The target is an alpha/beta fold hydrolase from Myxococcia, and the sequence used here may be a single domain of the protein. The binding site is made mostly of loops, with a few helical residues alongside, and mixes hydrophobic side chains with charged and polar ones.

Target sequence: MEEAVRVPCDTFELEGRLSHSPNASLAVVVCHPHPKMGGDMHSPPVDWVRRALASRGAAVLRFNFRGTGASGGKHGGGHAEIEDVAAALRFLAGHAPRARLALVGYSFGALVAARAAALREDLFALGLIAPPLAMTRLPPLSARLFPAGLCAVAGTRDDFCPVEALQAWAAKSGATVELLSDEDHFLAGARDRLERIFGSWLDPDAA

Starting design, a minibinder of 68 residues: MLTPEEREEFRELYARLMDKDNPDYEENLKDFLELLEEFADVLRQIKDEDKVARLLYMILRGFVRAIN

Folding the sequences together gives this model.
């Protein structure tokens, strides 16, 4: 069950949807893919991650970046959106004040999430789905900063996130890698696998 | 390497982007060129022509679907 919310950000507001869980131990912001390539908070990988986490008791906020949907501002190419993530995390922390904060991003959202995470030391976990490593570099990250882990996920046919590039980045960062056999960048067949990967975040004792 | 079906779709998507009878033509073209500028440096570094073609196809397809 989601509620429509407005997230204050600088001089405007971001459109969002909140899966309520005020007593949750985990609160997750989910960042959407490139809006000029059809991405928004309803993109299927975003919804699949949200569903897996919310059904297991997490508070989950998905939101539209600046310039997307009913959000204010203009698309910033992945730099200005760092402030959007910070605003989303502040909003969600207010909703679930005892929760550990985590961040997940898909494609463009993975780039922005990585950039936002690099400026913080308060994230419990970070998940990067199909980060666009063929198109840009991610900031330096270390898995040691994320008590529940740094996870990178990509399809084996993803031209924007080649397997070799993802594995090299993971070796430097300490990230775990989940490769989705025969999936491309759009992950059309990956629902069950993504739901399993991120659903496991709410069972740390099973690890 | 694009399949024959993907090459046909590419031609259709390009024709839709370049349709000057569309009242949003100038805005759409401006937005598409801005999207390409976000990827320009990386696209210039890729030497595999088949990979460049596939990435351009994916960018065009994503963009045109988003404006419809």
């Amino acid at each position: 069950m989601e509620e429509a919310v407005r997230v204050p950000c600088d001089t405007f507001e971001l459109e969002g949807r909140l899966s309520h869980s005020p007593n949750a131990s985990l609160a997750v912001v989910v960042c959407h893919p490139h809006p000029k390539m059809g991405g928004d908070m309803h993109s299927p990988p975003v919804d699949w991650v949200r569903r897996a986490l919310a059904s297991r008791g997490a508070a989950v906020l998905r939101f539209n970046f600046r310039g997307t949907g009913a959000s204010g501002g203009k698309h910033g190419g992945g730099h200005a959106e760092i402030e959007d993530v910070a605003a989303a995390l502040r909003f969600l922390a207010g909703h679930a004040p005892r929760a550990r904060l985590a961040l997940v991003g898909y494609s463009f959202g993975a780039l922005v999430a990585a950039r936002a995470a690099a400026l913080r030391e308060d994230l419990f976990a970070l998940g990067l789905i199909a980060p666009p490593l063929a198109m840009t570099r991610l900031p330096p990250l270390s898995a040691r900063l994320f008590p529940a882990g740094l996870c990178a996920v990509a399809g084996t046919r993803d031209d924007f996130c080649p397997v070799e590039a993802l594995q090299a980045w993971a070796a430097k960062s300490g990230a775990t890698v989940e490769l989705l056999s025969d999936e491309d960048h759009f992950l059309a067949g990956a629902r069950d696998r993504l739901e399993r990967i991120f659903g496991s975040w709410l069972d740390p004792d099973a690890a | 390497m694009l399949t024959p079906e993907e090459r046909e779709e590419f031609r259709e998507l390009y024709a839709r982007l370049m349709d000057k009878d569309n009242p949003d033509y100038e805005e759409n073209l401006k937005d598409f060129l801005e999207l390409l500028e976000e990827f320009a440096d990386v696209l210039r570094q890729i030497k595999d022509e088949d990979k460049v073609a596939r990435l351009l196809y994916m960018i065009l397809r994503g963009f045109v679907r988003a404006i419809n």

All structures here are computer models, and all outcomes are predicted from them rather than measured.

At the start, the binder's second helix and the following loop meet the target around His34, Lys36, Met37 and His75. Its third helix reaches target Met135, and its fourth lies against target Met135, Asp159, Phe160 and Phe186. Each candidate is made from and compared with the current lead, initially the starting design.

## Candidate 1: L35D and R54H

With L35D and R54H, the design is predicted to bind worse. Binder Leu35, in helix 2, rests against target His34, Lys36 and Met37, while binder Arg54, in helix 4, forms a salt bridge with target Asp159. Aspartate puts a charge where there was a hydrophobic surface, and histidine is shorter than arginine and mostly neutral. Either could hurt, but the candidate cannot be placed reliably on the target, so its contacts are unknown.

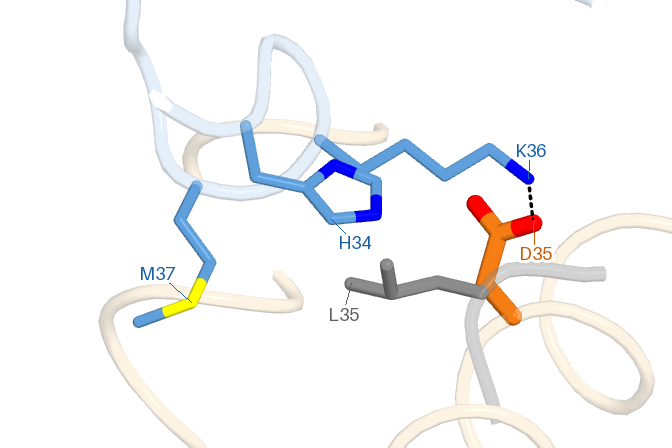
L35D beside target His34, Lys36 and Met37, with the old side chain in gray, the new one in orange and target residues in blue. The close-ups each come from a single predicted structure, whose polar contacts are dashed; the text counts only contacts that most of the models share.

## Candidate 2: L35W and V42I

L35W with V42I ranks worse. Tryptophan keeps binder position 35 hydrophobic but may be too bulky for the space leucine fills. Binder Val42, in helix 3, touches target Met135, and isoleucine lengthens it by one carbon. No dependable binding arrangement emerges, so crowding is only an inference.

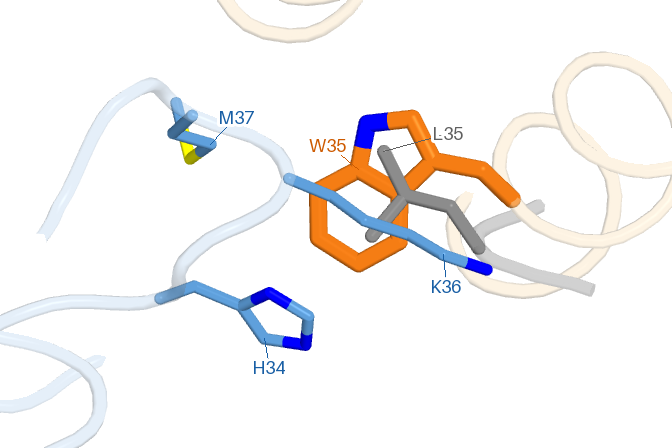
L35W with target His34, Lys36 and Met37.

## Candidate 3: E34R and E38A

Combining E34R and E38A weakens predicted binding. Binder Glu34, in helix 2, forms a salt bridge with target Lys36, and binder Glu38, in the loop, hydrogen-bonds to target His34 and His75. The new contacts are uncertain, but arginine would set like charges together, and alanine's side chain cannot accept hydrogen bonds.

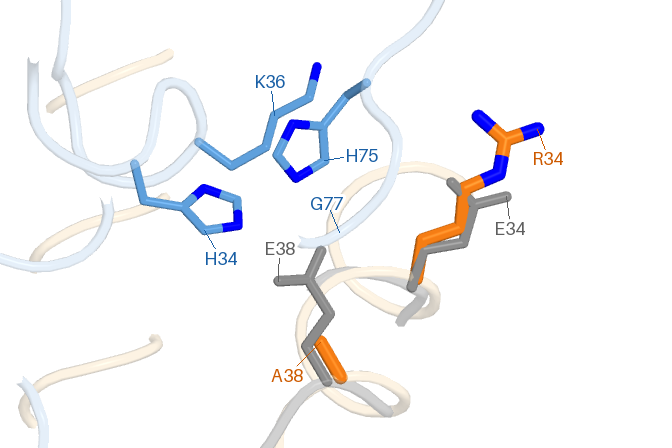
E38A and E34R with target His34, Lys36, His75 and Gly77.

## Candidate 4: K51R and I59V

K51R and I59V leave the ranking about the same, and the current lead stays. Both positions are in helix 4, where binder Lys51 only grazes target Asp159 and binder Ile59 brushes target Met37, Met135 and Phe160. Conservative mutations at such marginal contacts plausibly matter little, although the candidate's placement is unresolved.

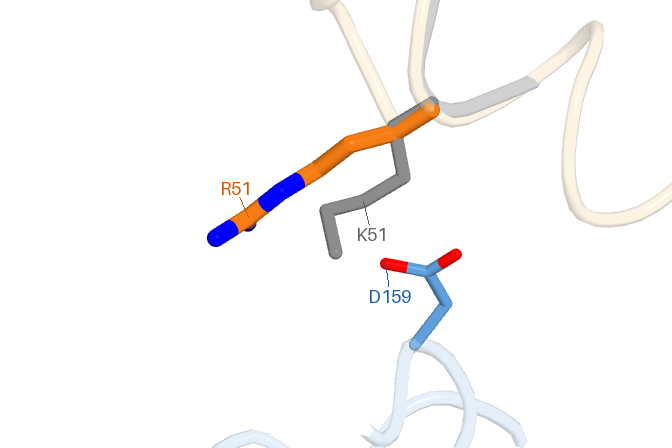
K51R near target Asp159, with the variant overlaid on the earlier design's pose.

## Candidate 5: E38Y and V42W

The candidate carrying E38Y and V42W ranks worse. Large aromatic rings replace the carboxylate that bonds to the target histidines and the small valine beside target Met135. Lost hydrogen bonds or crowding could be responsible, and the model is too uncertain to distinguish them.

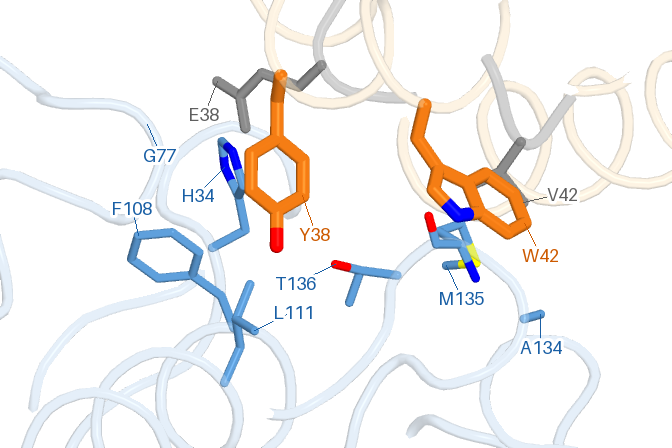
E38Y and V42W among target His34, Gly77, Phe108, Leu111 and Met135.

## Candidate 6: F39Y and F63E

F39Y together with F63E is predicted to bind worse. Binder Phe39, in the loop, lies against target Met37 and Met135, while binder Phe63, in helix 4, lightly touches target Lys36 and Met37. Tyrosine adds only a hydroxyl, whereas glutamate swaps a hydrophobic ring for a charge. The latter is the larger chemical change, but without a trustworthy complex or separate tests, neither can be blamed.

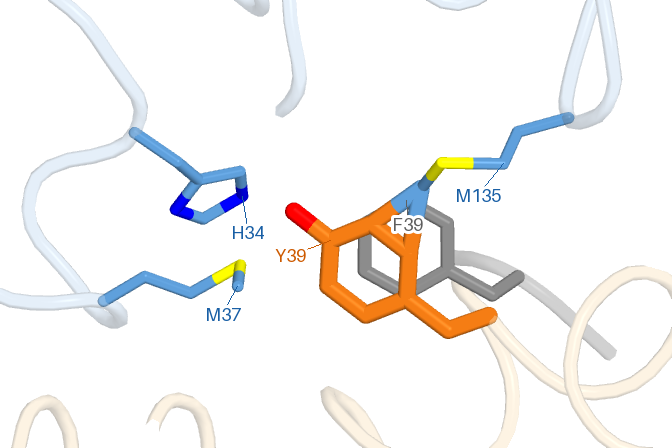
F39Y with target His34, Met37 and Met135.

## Candidate 7: L43Y and L55E

L43Y and L55E make the design rank worse. Binder Leu43, in helix 3, has no consistent target contact, but binder Leu55, in helix 4, sits against target Met135, Asp159 and Phe160. A glutamate there would face hydrophobic side chains and another negative charge. That mismatch is a reasonable guess, since the new geometry is undetermined.

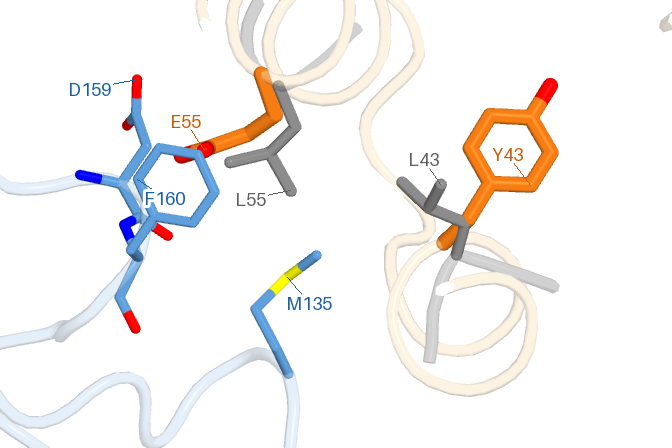
L55E and L43Y with target Met135, Asp159 and Phe160, overlaid on the earlier design's pose.

## Candidate 8: E38N and K51F

Predicted binding is worse with E38N and K51F. Asparagine can form hydrogen bonds, but it is neutral and shorter than binder Glu38, so it may not reach target His34 and His75. Phenylalanine also removes a positive charge near target Asp159. There is no reliable structure against which to check either idea.

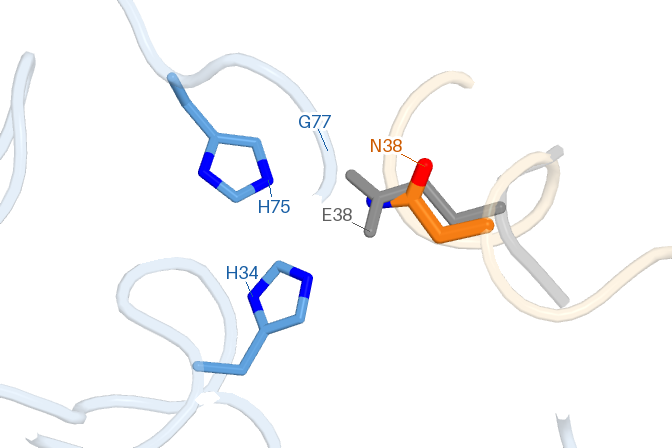
E38N with target His34, His75 and Gly77, overlaid on the earlier design's pose.

## Candidate 9: V42L and K51R

V42L with K51R ranks about level with the current lead and is not kept. Leucine preserves the hydrophobic character beside target Met135, and arginine preserves the charge near target Asp159. This fits the unchanged ranking, though the model does not settle on a placement.

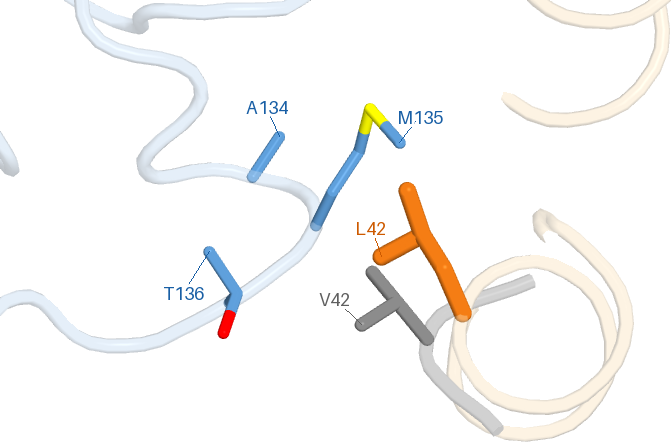
V42L with target Ala134, Met135 and Thr136.

## Candidate 10: V42L and F63Y

Pairing V42L with F63Y makes no appreciable difference to the ranking. Binder Leu42 reaches target Ala134 as well as Met135, while binder Tyr63 skims target Lys36 and Met37 as phenylalanine does. Binder Asp31 also gains a salt bridge to target Lys36. These added contacts bring no predicted benefit, so the starting design remains the current lead.

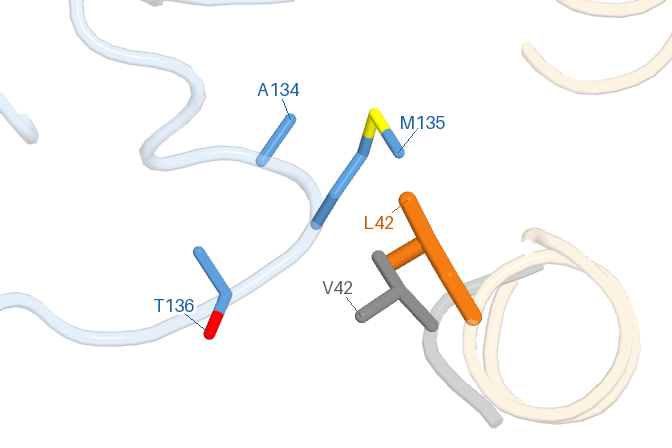
V42L beside target Ala134, Met135 and Thr136.

## Candidate 11: F39Y and M58L

With F39Y and M58L, the design is predicted to bind far better and becomes the current lead. Binder Tyr39 keeps phenylalanine's contact with target Met135 but leaves Met37. In helix 4, binder Met58 lay against target Phe160 and Phe186, whereas the shorter, branched leucine meets Asp159 and Phe160.

Unmutated positions change too. Binder Asp31 gains a backbone hydrogen bond to target Lys36, and binder Val42 now reaches target Thr136 and Arg137, suggesting that the binder seats itself differently. It is tempting to credit M58L because candidate 6 also contains F39Y, but F63E could have masked a benefit there. Both mutations carry forward.

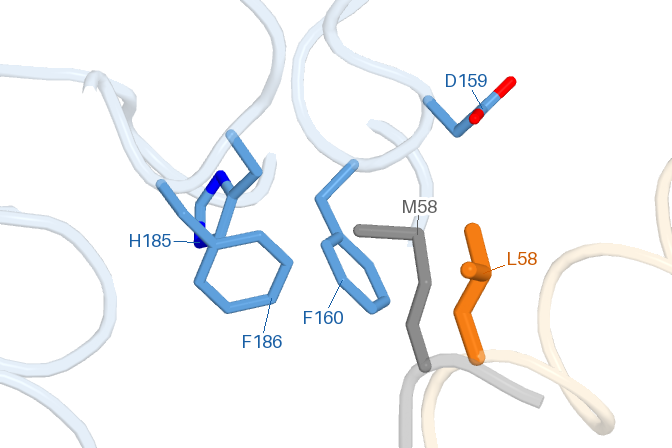
M58L with target Asp159, Phe160, His185 and Phe186.

## Candidate 12: E38T and F63V

E38T with F63V ranks far worse than the new lead. In that lead, binder Glu38 touches target Gly77 while bonding to His34 and His75, and binder Phe63 rests against target Lys36. Both replacements are short and branch close to the backbone, so they may fail to span these gaps. Their actual contacts cannot be assigned.

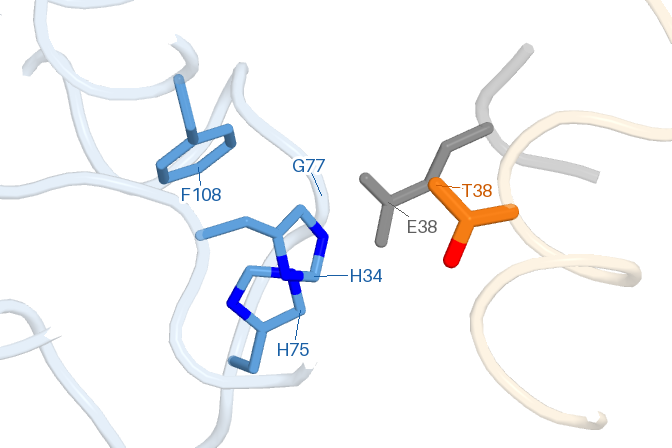
E38T with target His34, His75, Gly77 and Phe108.

## Candidate 13: E38P and I59N

E38P and I59N make predicted binding far worse. Proline removes the carboxylate facing the target histidines and constrains the binder's loop. Binder Ile59 lies against target Met135 and Phe160 in the current lead, a hydrophobic setting that probably suits asparagine poorly. Both explanations rest on chemistry, as the modelled complex is unreliable.

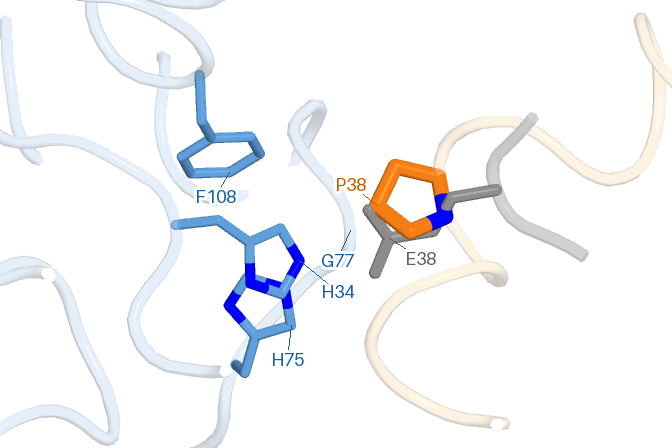
E38P with target His34, His75, Gly77 and Phe108.

## Candidate 14: E34T and L35M

The E34T and L35M candidate ranks worse. Binder Thr34 loses glutamate's salt bridge to target Lys36 and finds no lasting partner. Binder Met35 touches only target His34, where leucine also meets Lys36. Binder Asp31 trades its backbone hydrogen bond to that lysine for a salt bridge, which apparently does not make up for the losses.

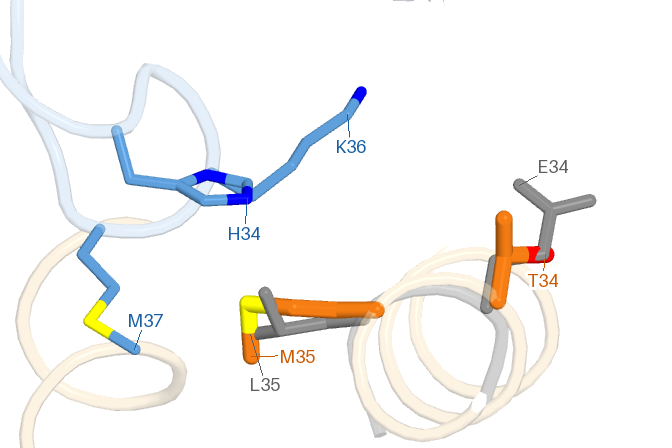
L35M and E34T with target His34, Lys36 and Met37.

## Candidate 15: E34Y and E38Y

Introducing E34Y and E38Y gives a design predicted to bind far worse. Both binder glutamates facing target Lys36, His34 and His75 become bulky, neutral rings. Tyrosine can hydrogen-bond but cannot replace a salt bridge, and it may not fit here. No clear binding geometry is available to confirm this.

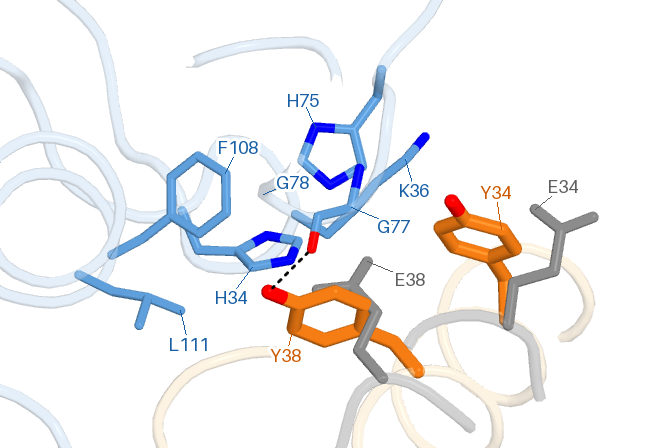
E38Y and E34Y among target His34, Lys36, His75, Gly77 and Phe108.

## Candidate 16: E38Q and L55F

E38Q plus L55F ranks far worse. Glutamine keeps glutamate's reach toward the target histidines but lacks its charge. Phenylalanine may overfill the space binder Leu55 occupies against target Ala134, Met135, Asp159 and Phe160. With two mutations and an uncertain placement, the result does not prove that binder position 38 needs a charge.

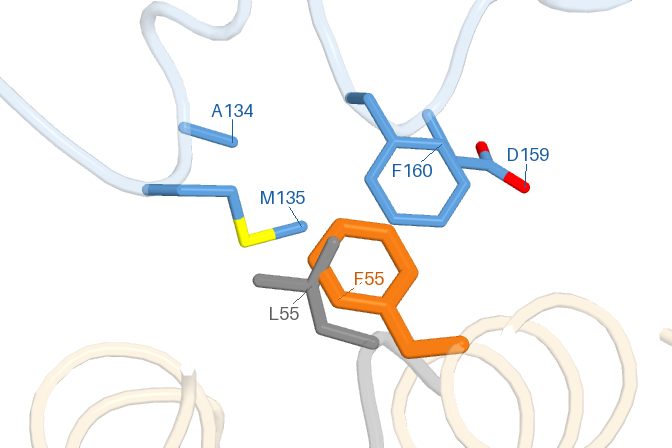
L55F with target Ala134, Met135, Asp159 and Phe160.

## Candidate 17: Y39N and Q45E

Y39N with Q45E is predicted to bind better, and both mutations enter the current lead. Binder Asn39 gives up tyrosine's contact with target Met135. Instead it hydrogen-bonds to target Arg115 and the backbone of Gly77, and nestles against Leu111 and Thr136. In helix 3, binder Glu45 turns glutamine's hydrogen bond with target Arg137 into a salt bridge.

Nearby, binder Asp41 gains a backbone-to-backbone hydrogen bond with target Met135 and a hydrogen bond to Thr136, and binder Glu38 adds close contact with target His34. Binder Asp31 loses its backbone bond to target Lys36, and binder Leu55 leaves target Met135. The new polar network plausibly outweighs these losses, though the two mutations' contributions cannot be separated.

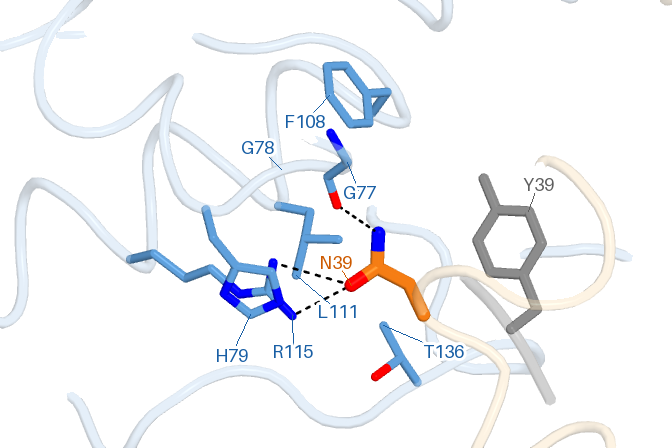
Y39N among target Gly77, His79, Phe108, Leu111, Arg115 and Thr136.

## Candidate 18: D31E and G62Q

After D31E and G62Q, the ranking is essentially unchanged, so neither is kept. In helix 2, binder Glu31 forms a salt bridge with target Lys36, which aspartate simply leans against. In helix 4, binder Gln62 contacts target Met37 and Phe186, where glycine scarcely reaches Lys36 and Met37. Binder Leu35 meanwhile loses target Met37, so gains and losses may cancel.

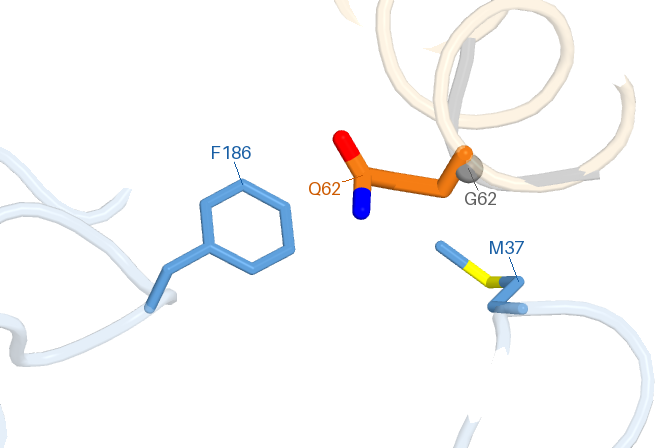
G62Q with target Met37 and Phe186.

## The final design and what the target wants

Candidate 17 is the best design overall and ranks far better than the start, from which it differs by F39N, Q45E and M58L.

Final sequence: MLTPEEREEFRELYARLMDKDNPDYEENLKDFLELLEENADVLREIKDEDKVARLLYLILRGFVRAIN

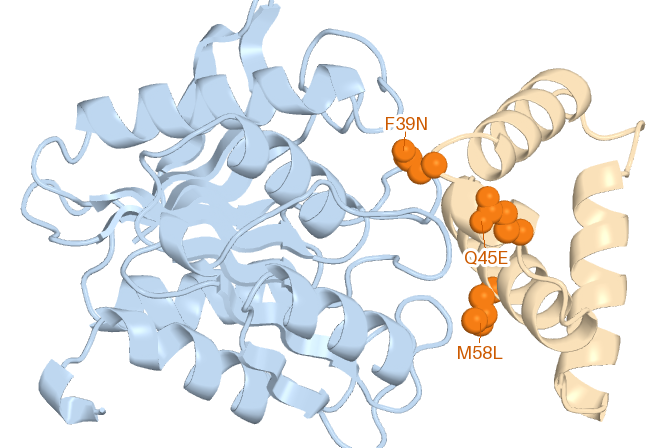
The final complex, with the target in pale blue, the binder in pale orange and the side chains that differ from the start as orange spheres.

The final interface is modelled with confidence. Around target His34, Lys36 and His75, the predictions favor glutamates at binder positions 34 and 38, with leucine at 35. Every candidate that replaces one of these ranks worse, although each carries a second mutation. At binder position 39, they favor a small hydrogen-bonding asparagine reaching target Gly77 and Arg115, together with an acid at binder position 45 facing target Arg137. Between them, binder Asp41, Val42 and Leu43 bond backbone to backbone with the target loop at Ala134 and Met135.

Along helix 4, the predictions favor medium-sized aliphatic side chains at binder positions 55, 58 and 59 around target Phe160, with binder Arg54 pairing with target Asp159. Conservative mutations at binder positions 31, 42, 51, 59 and 63 are tolerated in the designs where they are tried, but bring no gain.

The predictions argue against removing the binder's paired charges, putting charged or polar groups into its aliphatic contacts, and replacing its Leu35, Val42 or Leu55 with large aromatics. Extra contacts alone do not ensure better predicted binding.